# Nanobody substitutions against nucleoside 2-deoxyribosyltransferase

The target is nucleoside 2-deoxyribosyltransferase from Actinomycetota.

Target sequence: MARPTPQRRRRHDPREGMEPMTTRTSRPRAYVAGPLFDEGERWFIEKVDALVAAAGFDTFLPHRDNPPKDEFNVRQIFENDKRGIDECDVVVANLNGITTDDGTAWELGYAYATGKYLIGLHTDWRMRFQHEVVNLMLECSLHRMVRSLEELQVALAEWTAKRPG

Starting nanobody, numbered sequentially rather than by an antibody scheme: EVQLVESGGGVVQPGGSLRLSCAASGFTVSDVIMYWYRQAAGIERELIASILPSGSIVYVDSVKGRFTISRDNSENTMYLQMNSLRAEDTGLYYCAALELYSKDPPKLYWGQGTLVTVSS

Predicted complex (target, then binder):
Amino acid sequence: MARPTPQRRRRHDPREGMEPMTTRTSRPRAYVAGPLFDEGERWFIEKVDALVAAAGFDTFLPHRDNPPKDEFNVRQIFENDKRGIDECDVVVANLNGITTDDGTAWELGYAYATGKYLIGLHTDWRMRFQHEVVNLMLECSLHRMVRSLEELQVALAEWTAKRPG
Amino acid sequence: EVQLVESGGGVVQPGGSLRLSCAASGFTVSDVIMYWYRQAAGIERELIASILPSGSIVYVDSVKGRFTISRDNSENTMYLQMNSLRAEDTGLYYCAALELYSKDPPKLYWGQGTLVTVSS
């Protein structure tokens, strides 16, 4: 026989059937970062977003979740993206290219400073055998660097398994 | 045409077992990421297990050790073996497939769901 309010303060307690509605049951949030300048970049990042969403995250994807850029809304887009990072648990960033996109690099720096979990995705074959694949400031700030969409799925699942309650 | 059809749901007592099947058509199960989700009443659908084309498998902690995902490529079918069932495992179980390798935009395909009820 059991009672009251929840609890949740506790300990071991076996008396609850289902946990109270106030316990954390919300989906984790991910910010999906990467260059969006050409059709291939947008095509690829939409695949990344779909994979992150399928892994159980609510995602923020800048070109989906902002109005189309114009001469009047640059500040709004910046603030929306910054809020998307502020509200997320994980950043997944496409690092492909000769150099990492500067917007993406800024977002990683901000996310690092605000304590987010950072996963870099690098699938670009142009640099696969070079000593420095990604700028050291970016590479050393990452919690994970993955080299394929399958590795990304595994990294997301491992993060979820360790997620503090 | 892509289809996913779940079966094997039912009513079991706590501690019991069930095996769910997800029969696929329109794609090969080993070419895509396959998932099991569940949805309890009043709660959003949650991912519980996945199997990648490579054969790598991931479980959430609440089912690890009790549930086993597998696939049979000759039958083009994914399975979920559920052992040591608990009342909190009650819900609608969905299989899903994510196709990432075609030229088309990525798409997550869903089955219709199969109901699992764990009660005494």
């Amino acid at each position: 026989m059991a009672r009251p309010t929840p609890q949740r303060r506790r300990r071991h307690d076996p008396r609850e059937g289902m946990e109270p509605m106030t316990t954390r049951t919300s989906r984790p949030r991910a910010y999906v970062a990467g260059p969006l300048f050409d059709e291939g970049e947008r095509w690829f990042i939409e695949k990344v977003d779909a994979l992150v969403a399928a892994a159980g995250f609510d995602t923020f994807l800048p070109h989906r979740d902002n109005p189309p850029k114009d001469e009047f809304n640059v500040r709004q887009i910046f603030e929306n993206d910054k809020r998307g990072i502020d509200e997320c648990d994980v950043v997944v960033a496409n690092l492909n290219g000769i150099t990492t996109d500067d917007g993406t690099a800024w977002e990683l720096g901000y996310a690092y400073a605000t304590g987010k979990y950072l996963i870099g995705l690098h699938t670009d074959w142009r640099m696969r055998f070079q000593h420095e694949v990604v700028n050291l400031m970016l590479e050393c700030s990452l919690h994970r660097m993955v080299r394929s969409l399958e590795e990304l799925q595994v990294a997301l699942a491992e993060w979820t398994a360790k997620r503090p309650g | 045409e892509v289809q996913l059809v779940e079966s094997g749901g039912g009513v079991v007592q706590p501690g019991g077992s069930l095996r769910l099947s997800c029969a696929a058509s329109g794609f090969t199960v080993s070419d895509v990421i396959m998932y099991w989700y569940r949805q309890a009443a009043g709660i959003e659908r949650e991912l519980i297990a996945s199997i990648l084309p490579s054969g790598s498998i991931v479980y959430v902690d609440s089912v690890k050790g009790r549930f086993t995902i597998s696939r049979d490529n000759s039958e083009n079918t994914m399975y979920l073996q559920m052992n040591s069932l608990r009342a909190e495992d009650t819900g609608l179980y969905y299989c899903a497939a994510l196709e990432l390798y075609s030229k088309d935009p990525p798409k997550l395909y869903w089955g219709q769901g199969t109901l699992v009820t764990v009660s005494s």

All structures and outcomes here are computational predictions, unconfirmed by experiment.

## Round 1: p.Ser56Arg/p.Val58Leu/p.Lys103Asp

Bearing p.Ser56Arg/p.Val58Leu/p.Lys103Asp, the binder is predicted to bind the target much more strongly. In CDR2, Ser56 has no stable partner, whereas Arg56 lies against target Val154. Leu58 keeps valine's contact with target Ala157 and extends to Gln153 and Val154. CDR3 residue 103 only grazes target Trp43 either way. Longer side chains covering a largely nonpolar helix patch may explain the gain, though no substitution is isolated. All three enter the parent sequence, the best design so far.

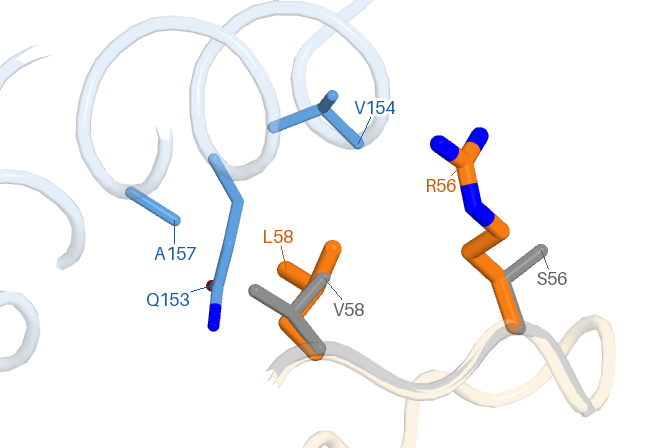
The p.Val58Leu/p.Ser56Arg sites, with old side chains (gray) overlaid on new (orange), beside target Gln153, Val154 and Ala157 (blue). In every panel, a dashed line is a polar contact in that particular model; the description keeps to bonds found in a majority of the models.

## Round 2: p.Leu98Tyr/p.Pro105Val/p.Pro106Trp

A change is made to CDR3: p.Leu98Tyr/p.Pro105Val/p.Pro106Trp. The predicted outcome for binding is a steep decline. Tyr98 retains leucine's contacts with target Ala50 and Leu51 and adds a hydrogen bond to the Lys47 backbone. Trp106 trades target Ala50 for Trp43 and Glu46, while binder residue 105 stays unengaged. The binder shifts, and its Leu100 stops packing against target Lys47 and Leu51. The bulky rings may displace a loop that already fits.

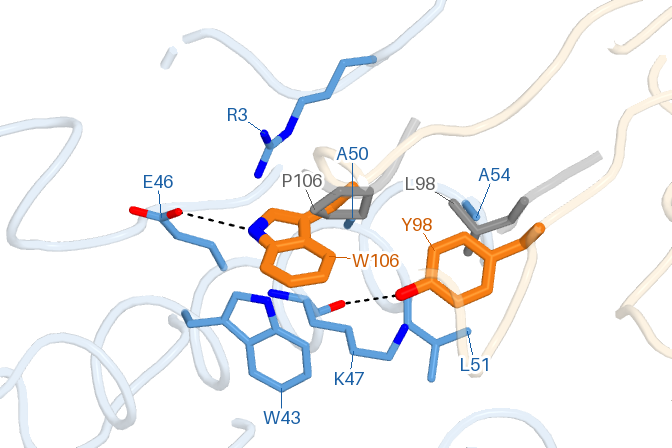
The p.Pro106Trp/p.Leu98Tyr sites with target Arg3, Trp43, Glu46, Lys47, Ala50, Leu51 and Ala54.

## Round 3: p.Asp104Leu

Compared with the parent sequence, the p.Asp104Leu variant is judged about equivalent in predicted binding. Asp104 in CDR3 skims target Trp43 and Lys47, and leucine finds no lasting partner. The binder moves and its Ser102 loses a backbone hydrogen bond to target Lys47, apparently at little cost. Asp104 stays.

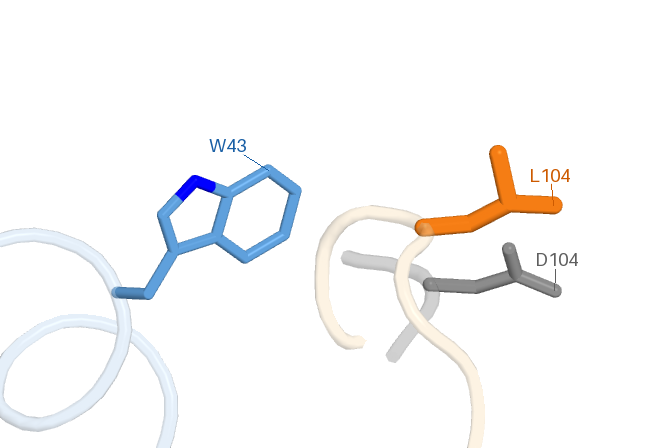
Overlay of p.Asp104Leu near target Trp43.

## Round 4: p.Tyr35Val/p.Ser50Met/p.Leu58Val

Swapped into the parent sequence, p.Tyr35Val/p.Ser50Met/p.Leu58Val severely impairs predicted binding. Val35 in CDR1 loses tyrosine's contact with target Ala54, and Val58 keeps only target Val154. Met50 presses on target Gln153, which serine merely brushes. The binder repositions, breaking the hydrogen bond from its Ser54 to target Glu150. Lost reach at 35 and 58 or crowding at 50 could each contribute.

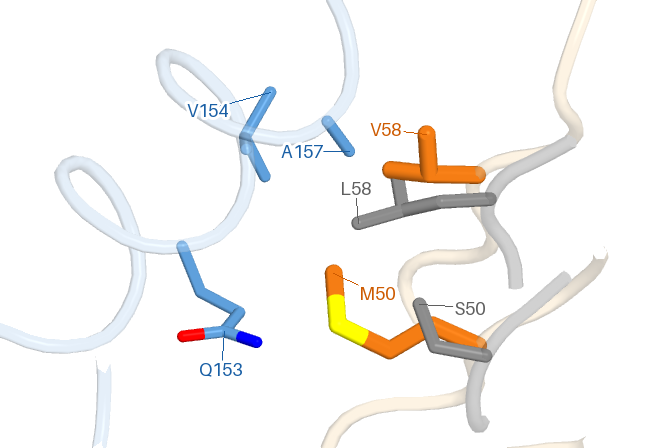
The p.Leu58Val/p.Ser50Met sites beside target Gln153, Val154 and Ala157.

## Round 5: p.Asp104Glu

In our computational screen, p.Asp104Glu is predicted to leave binding essentially unchanged. Glutamate preserves the negative charge and, like aspartate, makes only glancing contact with target Lys47. Its extra length yields no stable salt bridge, and the parent sequence stands.

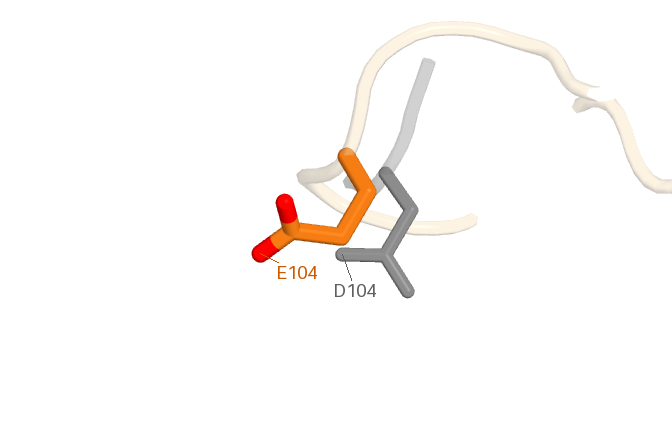
The p.Asp104Glu site, with no target residue close enough to draw.

## Round 6: p.Ser54Thr/p.Arg56Gly/p.Pro105Ser

The model says p.Ser54Thr/p.Arg56Gly/p.Pro105Ser greatly weakens the interface. Ser54 hydrogen-bonds to target Glu150 through both backbone and hydroxyl, a good match for a carboxylate, but Thr54 hardly reaches it. Gly56 gives up target Val154, and Ser105 only grazes target Glu46. The binder shifts, also loosening CDR3 from target Lys47 and Leu51. The CDR2 losses are a plausible cause, though the effects cannot be separated.

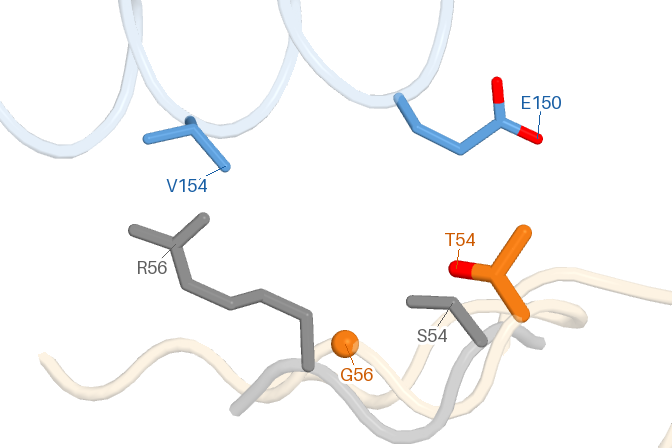
The p.Arg56Gly/p.Ser54Thr sites with target Glu150 and Val154.

## Round 7: p.Tyr35Pro/p.Leu100Ser/p.Pro105Val

Bearing p.Tyr35Pro/p.Leu100Ser/p.Pro105Val, the binder is expected to bind far less strongly. In the parent sequence, Tyr35 rests on target Ala54, Leu100 meets target Lys47 and Leu51, and Pro105 has no regular partner. The variant cannot be placed reliably, so its contacts are unknown. Proline may disturb the strand around position 35, and serine at 100 removes hydrophobic surface.

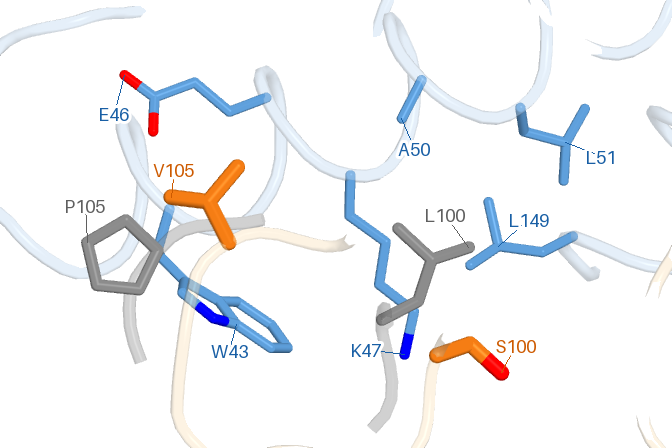
The p.Leu100Ser/p.Pro105Val sites with target Trp43, Glu46, Lys47, Ala50, Leu51 and Leu149.

## Round 8: p.Ile33Leu

A change is made to CDR1: p.Ile33Leu. The computed outcome for binding is an improvement. Ile33 only skims target Leu51 and Gln153, whereas Leu33 settles against Gln153. Binder Pro53 also gains contact with target Glu150. Leucine branches farther from the backbone, which probably puts its bulk nearer the target. Leu33 joins the parent sequence.

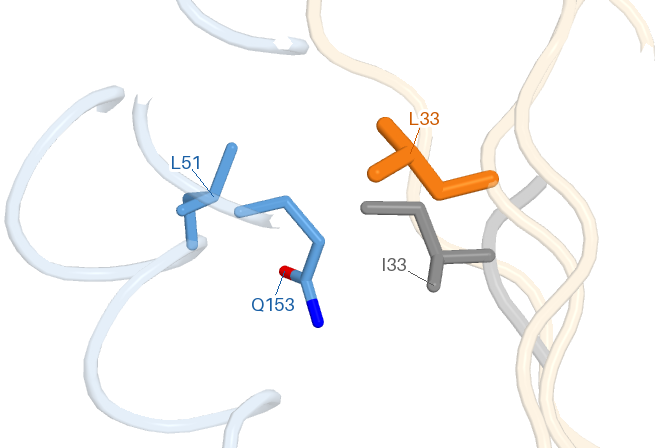
The p.Ile33Leu site beside target Leu51 and Gln153.

## Round 9: p.Arg56Lys/p.Tyr101Phe/p.Pro106Ala

Set against the parent sequence, p.Arg56Lys/p.Tyr101Phe/p.Pro106Ala is judged roughly equivalent in modelled binding. Lys56 covers target Val154 as arginine does, and Phe101 remains as peripheral as tyrosine. Ala106 keeps target Lys47 but loses Ala50. Neither arginine's particular head group nor tyrosine's hydroxyl seems essential. None of these substitutions is retained.

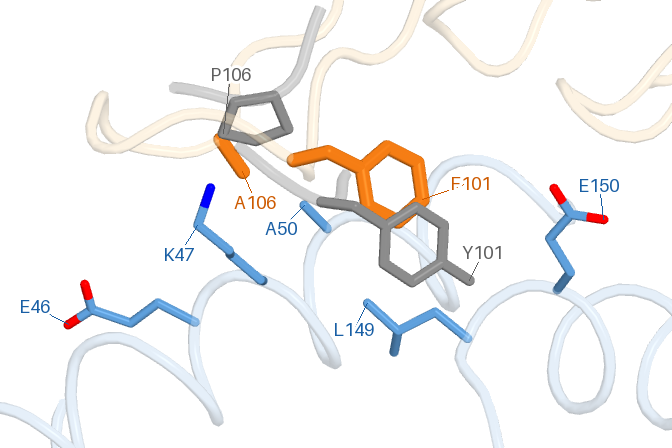
The p.Pro106Ala/p.Tyr101Phe sites with target Glu46, Lys47, Ala50, Leu149 and Glu150.

## Round 10: p.Arg56Thr/p.Ser102Thr/p.Pro106Ala

Swapped into the parent sequence, p.Arg56Thr/p.Ser102Thr/p.Pro106Ala does not appreciably alter predicted binding. Thr102 preserves serine's hydrogen bond to target Lys47, which uses the binder's backbone. Thr56 loosens the contact with target Val154, and Ala106 those with target Lys47 and Ala50. Packing by Arg56 and Pro106 thus appears secondary. The parent sequence is kept.

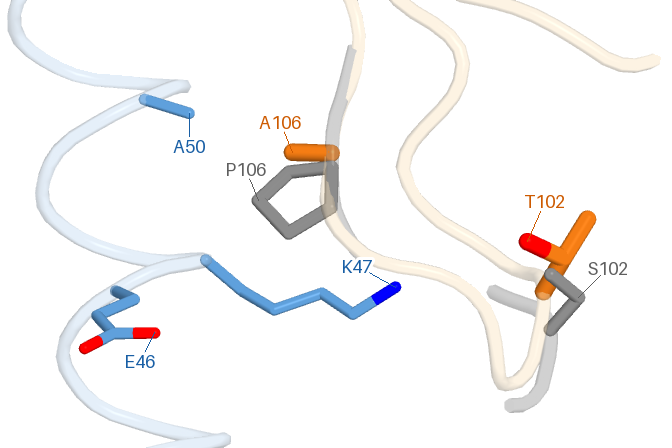
The p.Pro106Ala/p.Ser102Thr sites near target Glu46, Lys47 and Ala50.

## Round 11: p.Leu33Phe

In our screen, p.Leu33Phe is predicted to strengthen binding. Where leucine engages only target Gln153, the ring also reaches Leu51, Leu149 and Glu150, bridging the two helical stretches. Binder Tyr35 now leans on target Gln153, and binder Ser50 hydrogen-bonds to it. The broad ring probably fills a partly hydrophobic gap and helps seat its neighbors. Phe33 is carried forward.

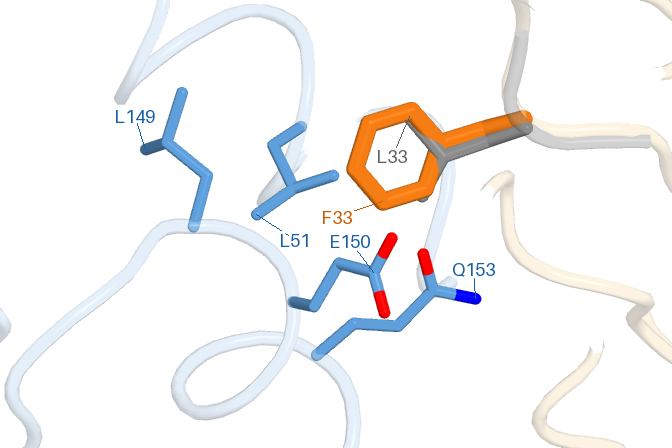
The p.Leu33Phe site among target Leu51, Leu149, Glu150 and Gln153.

## Round 12: p.Asp104Gly

The model says p.Asp104Gly leaves the interface about as strong as before. Glycine replaces aspartate's faint contact with target Lys47 with a backbone hydrogen bond, while binder Leu108 loses target Ala54. These effects may cancel, and Asp104 remains.

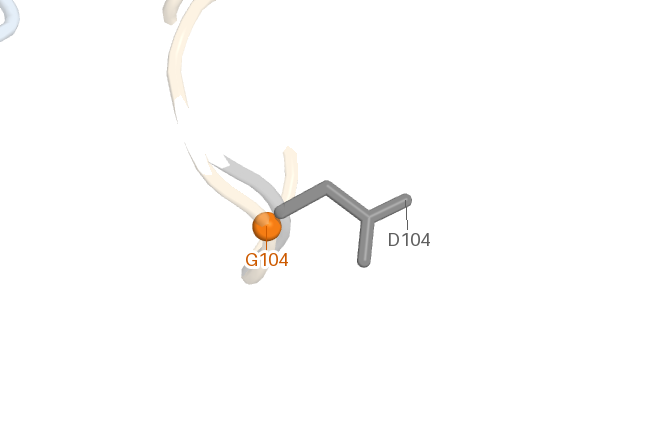
Overlay of p.Asp104Gly, with no target residue near enough to draw.

## Round 13: p.Phe33Ala

Bearing p.Phe33Ala, the binder is predicted to bind much less strongly. Alanine's methyl group cannot span the helices and scarcely meets target Gln153. The binder shifts, losing Ser50's hydrogen bond to target Gln153, along with Pro53's packing and Ser54's backbone bond at target Glu150. This suggests that bulk at 33 also helps position CDR2.

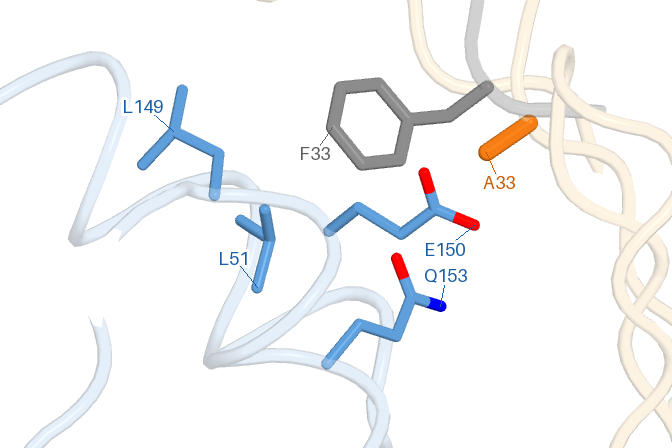
The p.Phe33Ala site among target Leu51, Leu149, Glu150 and Gln153.

## Round 14: p.Leu100Tyr

The binder receives p.Leu100Tyr, and the predicted outcome for binding is a large decline. Leu100 nestles among target Lys47, Leu51 and Leu149, with its backbone hydrogen-bonded to Lys47. Tyrosine keeps only the Lys47 packing. As the binder moves, its Ser102 also loses its bond to that lysine, and its Pro106 slides from target Ala50 to Trp43. The long, polar-tipped ring probably fits this hydrophobic site poorly.

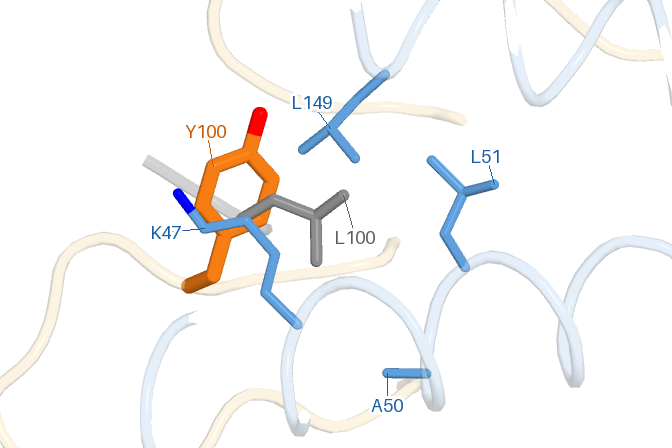
The p.Leu100Tyr site with target Lys47, Ala50, Leu51 and Leu149.

## Round 15: p.Asp103Trp

Against the parent sequence, the p.Asp103Trp variant is judged about equivalent in computed binding. Aspartate brushes target Trp43, whereas tryptophan lies against it and adds a backbone hydrogen bond. The contacts do not explain why no gain follows. Asp103 stays.

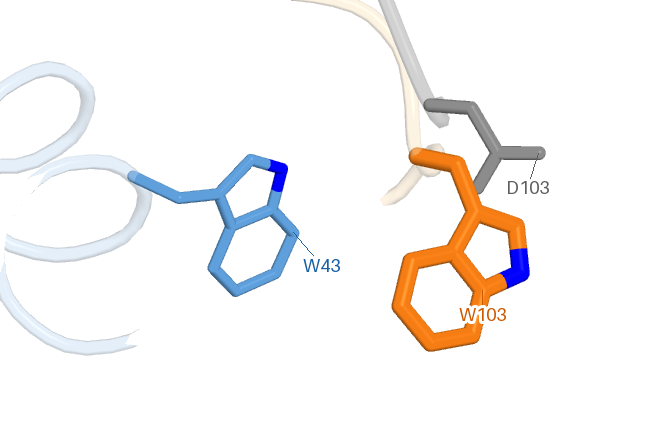
The p.Asp103Trp site beside target Trp43.

## Round 16: p.Leu100Arg

Swapped into the parent sequence, p.Leu100Arg sharply impairs predicted binding. No dependable bound arrangement emerges, so the new contacts cannot be read. A long, charged side chain is presumably unwelcome where leucine sits, between target Leu51, Leu149 and the positively charged Lys47.

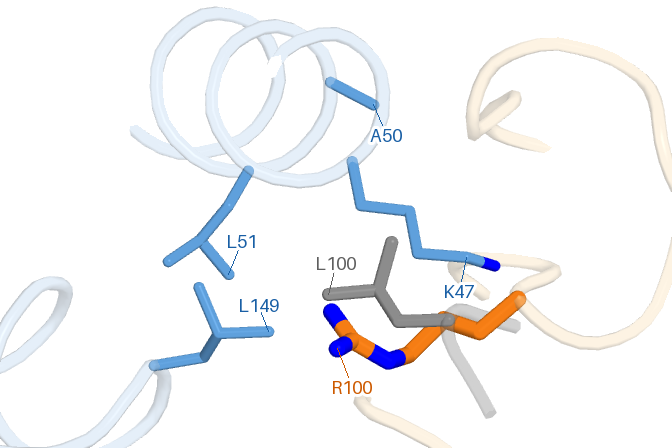
The p.Leu100Arg variant laid onto the parent's pose, with target Lys47, Ala50, Leu51 and Leu149.

## Final design: p.Ile33Phe/p.Ser56Arg/p.Val58Leu/p.Lys103Asp

The best design overall comes from round 11. Its interface is confidently modelled, and its predicted binding is far better than the starting nanobody's.

Final sequence: EVQLVESGGGVVQPGGSLRLSCAASGFTVSDVFMYWYRQAAGIERELIASILPSGRILYVDSVKGRFTISRDNSENTMYLQMNSLRAEDTGLYYCAALELYSDDPPKLYWGQGTLVTVSS

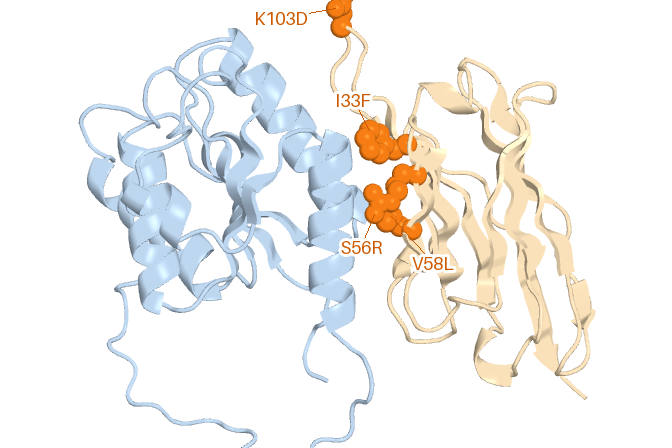
The whole complex, with the target pale blue, the binder pale orange and side chains that differ from the start as orange spheres.

The predictions favor a binder that spans the target's helical stretches Trp43–Ala55 and Leu149–Ala161. Binder positions 33 and 100 have the clearest support, both meeting target Leu51 and Leu149. At 33, phenylalanine outranks leucine, which outranks isoleucine. At 100, leucine beats every alternative tried.

Evidence elsewhere rests on contacts and combined substitutions. It favors Tyr35 against target Ala54 and Gln153, Leu58 against target Gln153 and Val154, and Leu98 against target Ala50 and Leu51. Small hydrogen-bonding serines at binder positions 50 and 54 suit target Gln153 and Glu150, respectively. The binder's framework residues Tyr37, Glu44 and Leu47 also make contact but are untested.

The predictions disfavor shrinking binder residue 33 or placing tyrosine or arginine at 100, and probably also shortening 35, disturbing Ser54 or crowding 98 and 106 with large rings. Binder positions 103 and 104 tolerate varied side chains, but extra contacts there bring no predicted gain.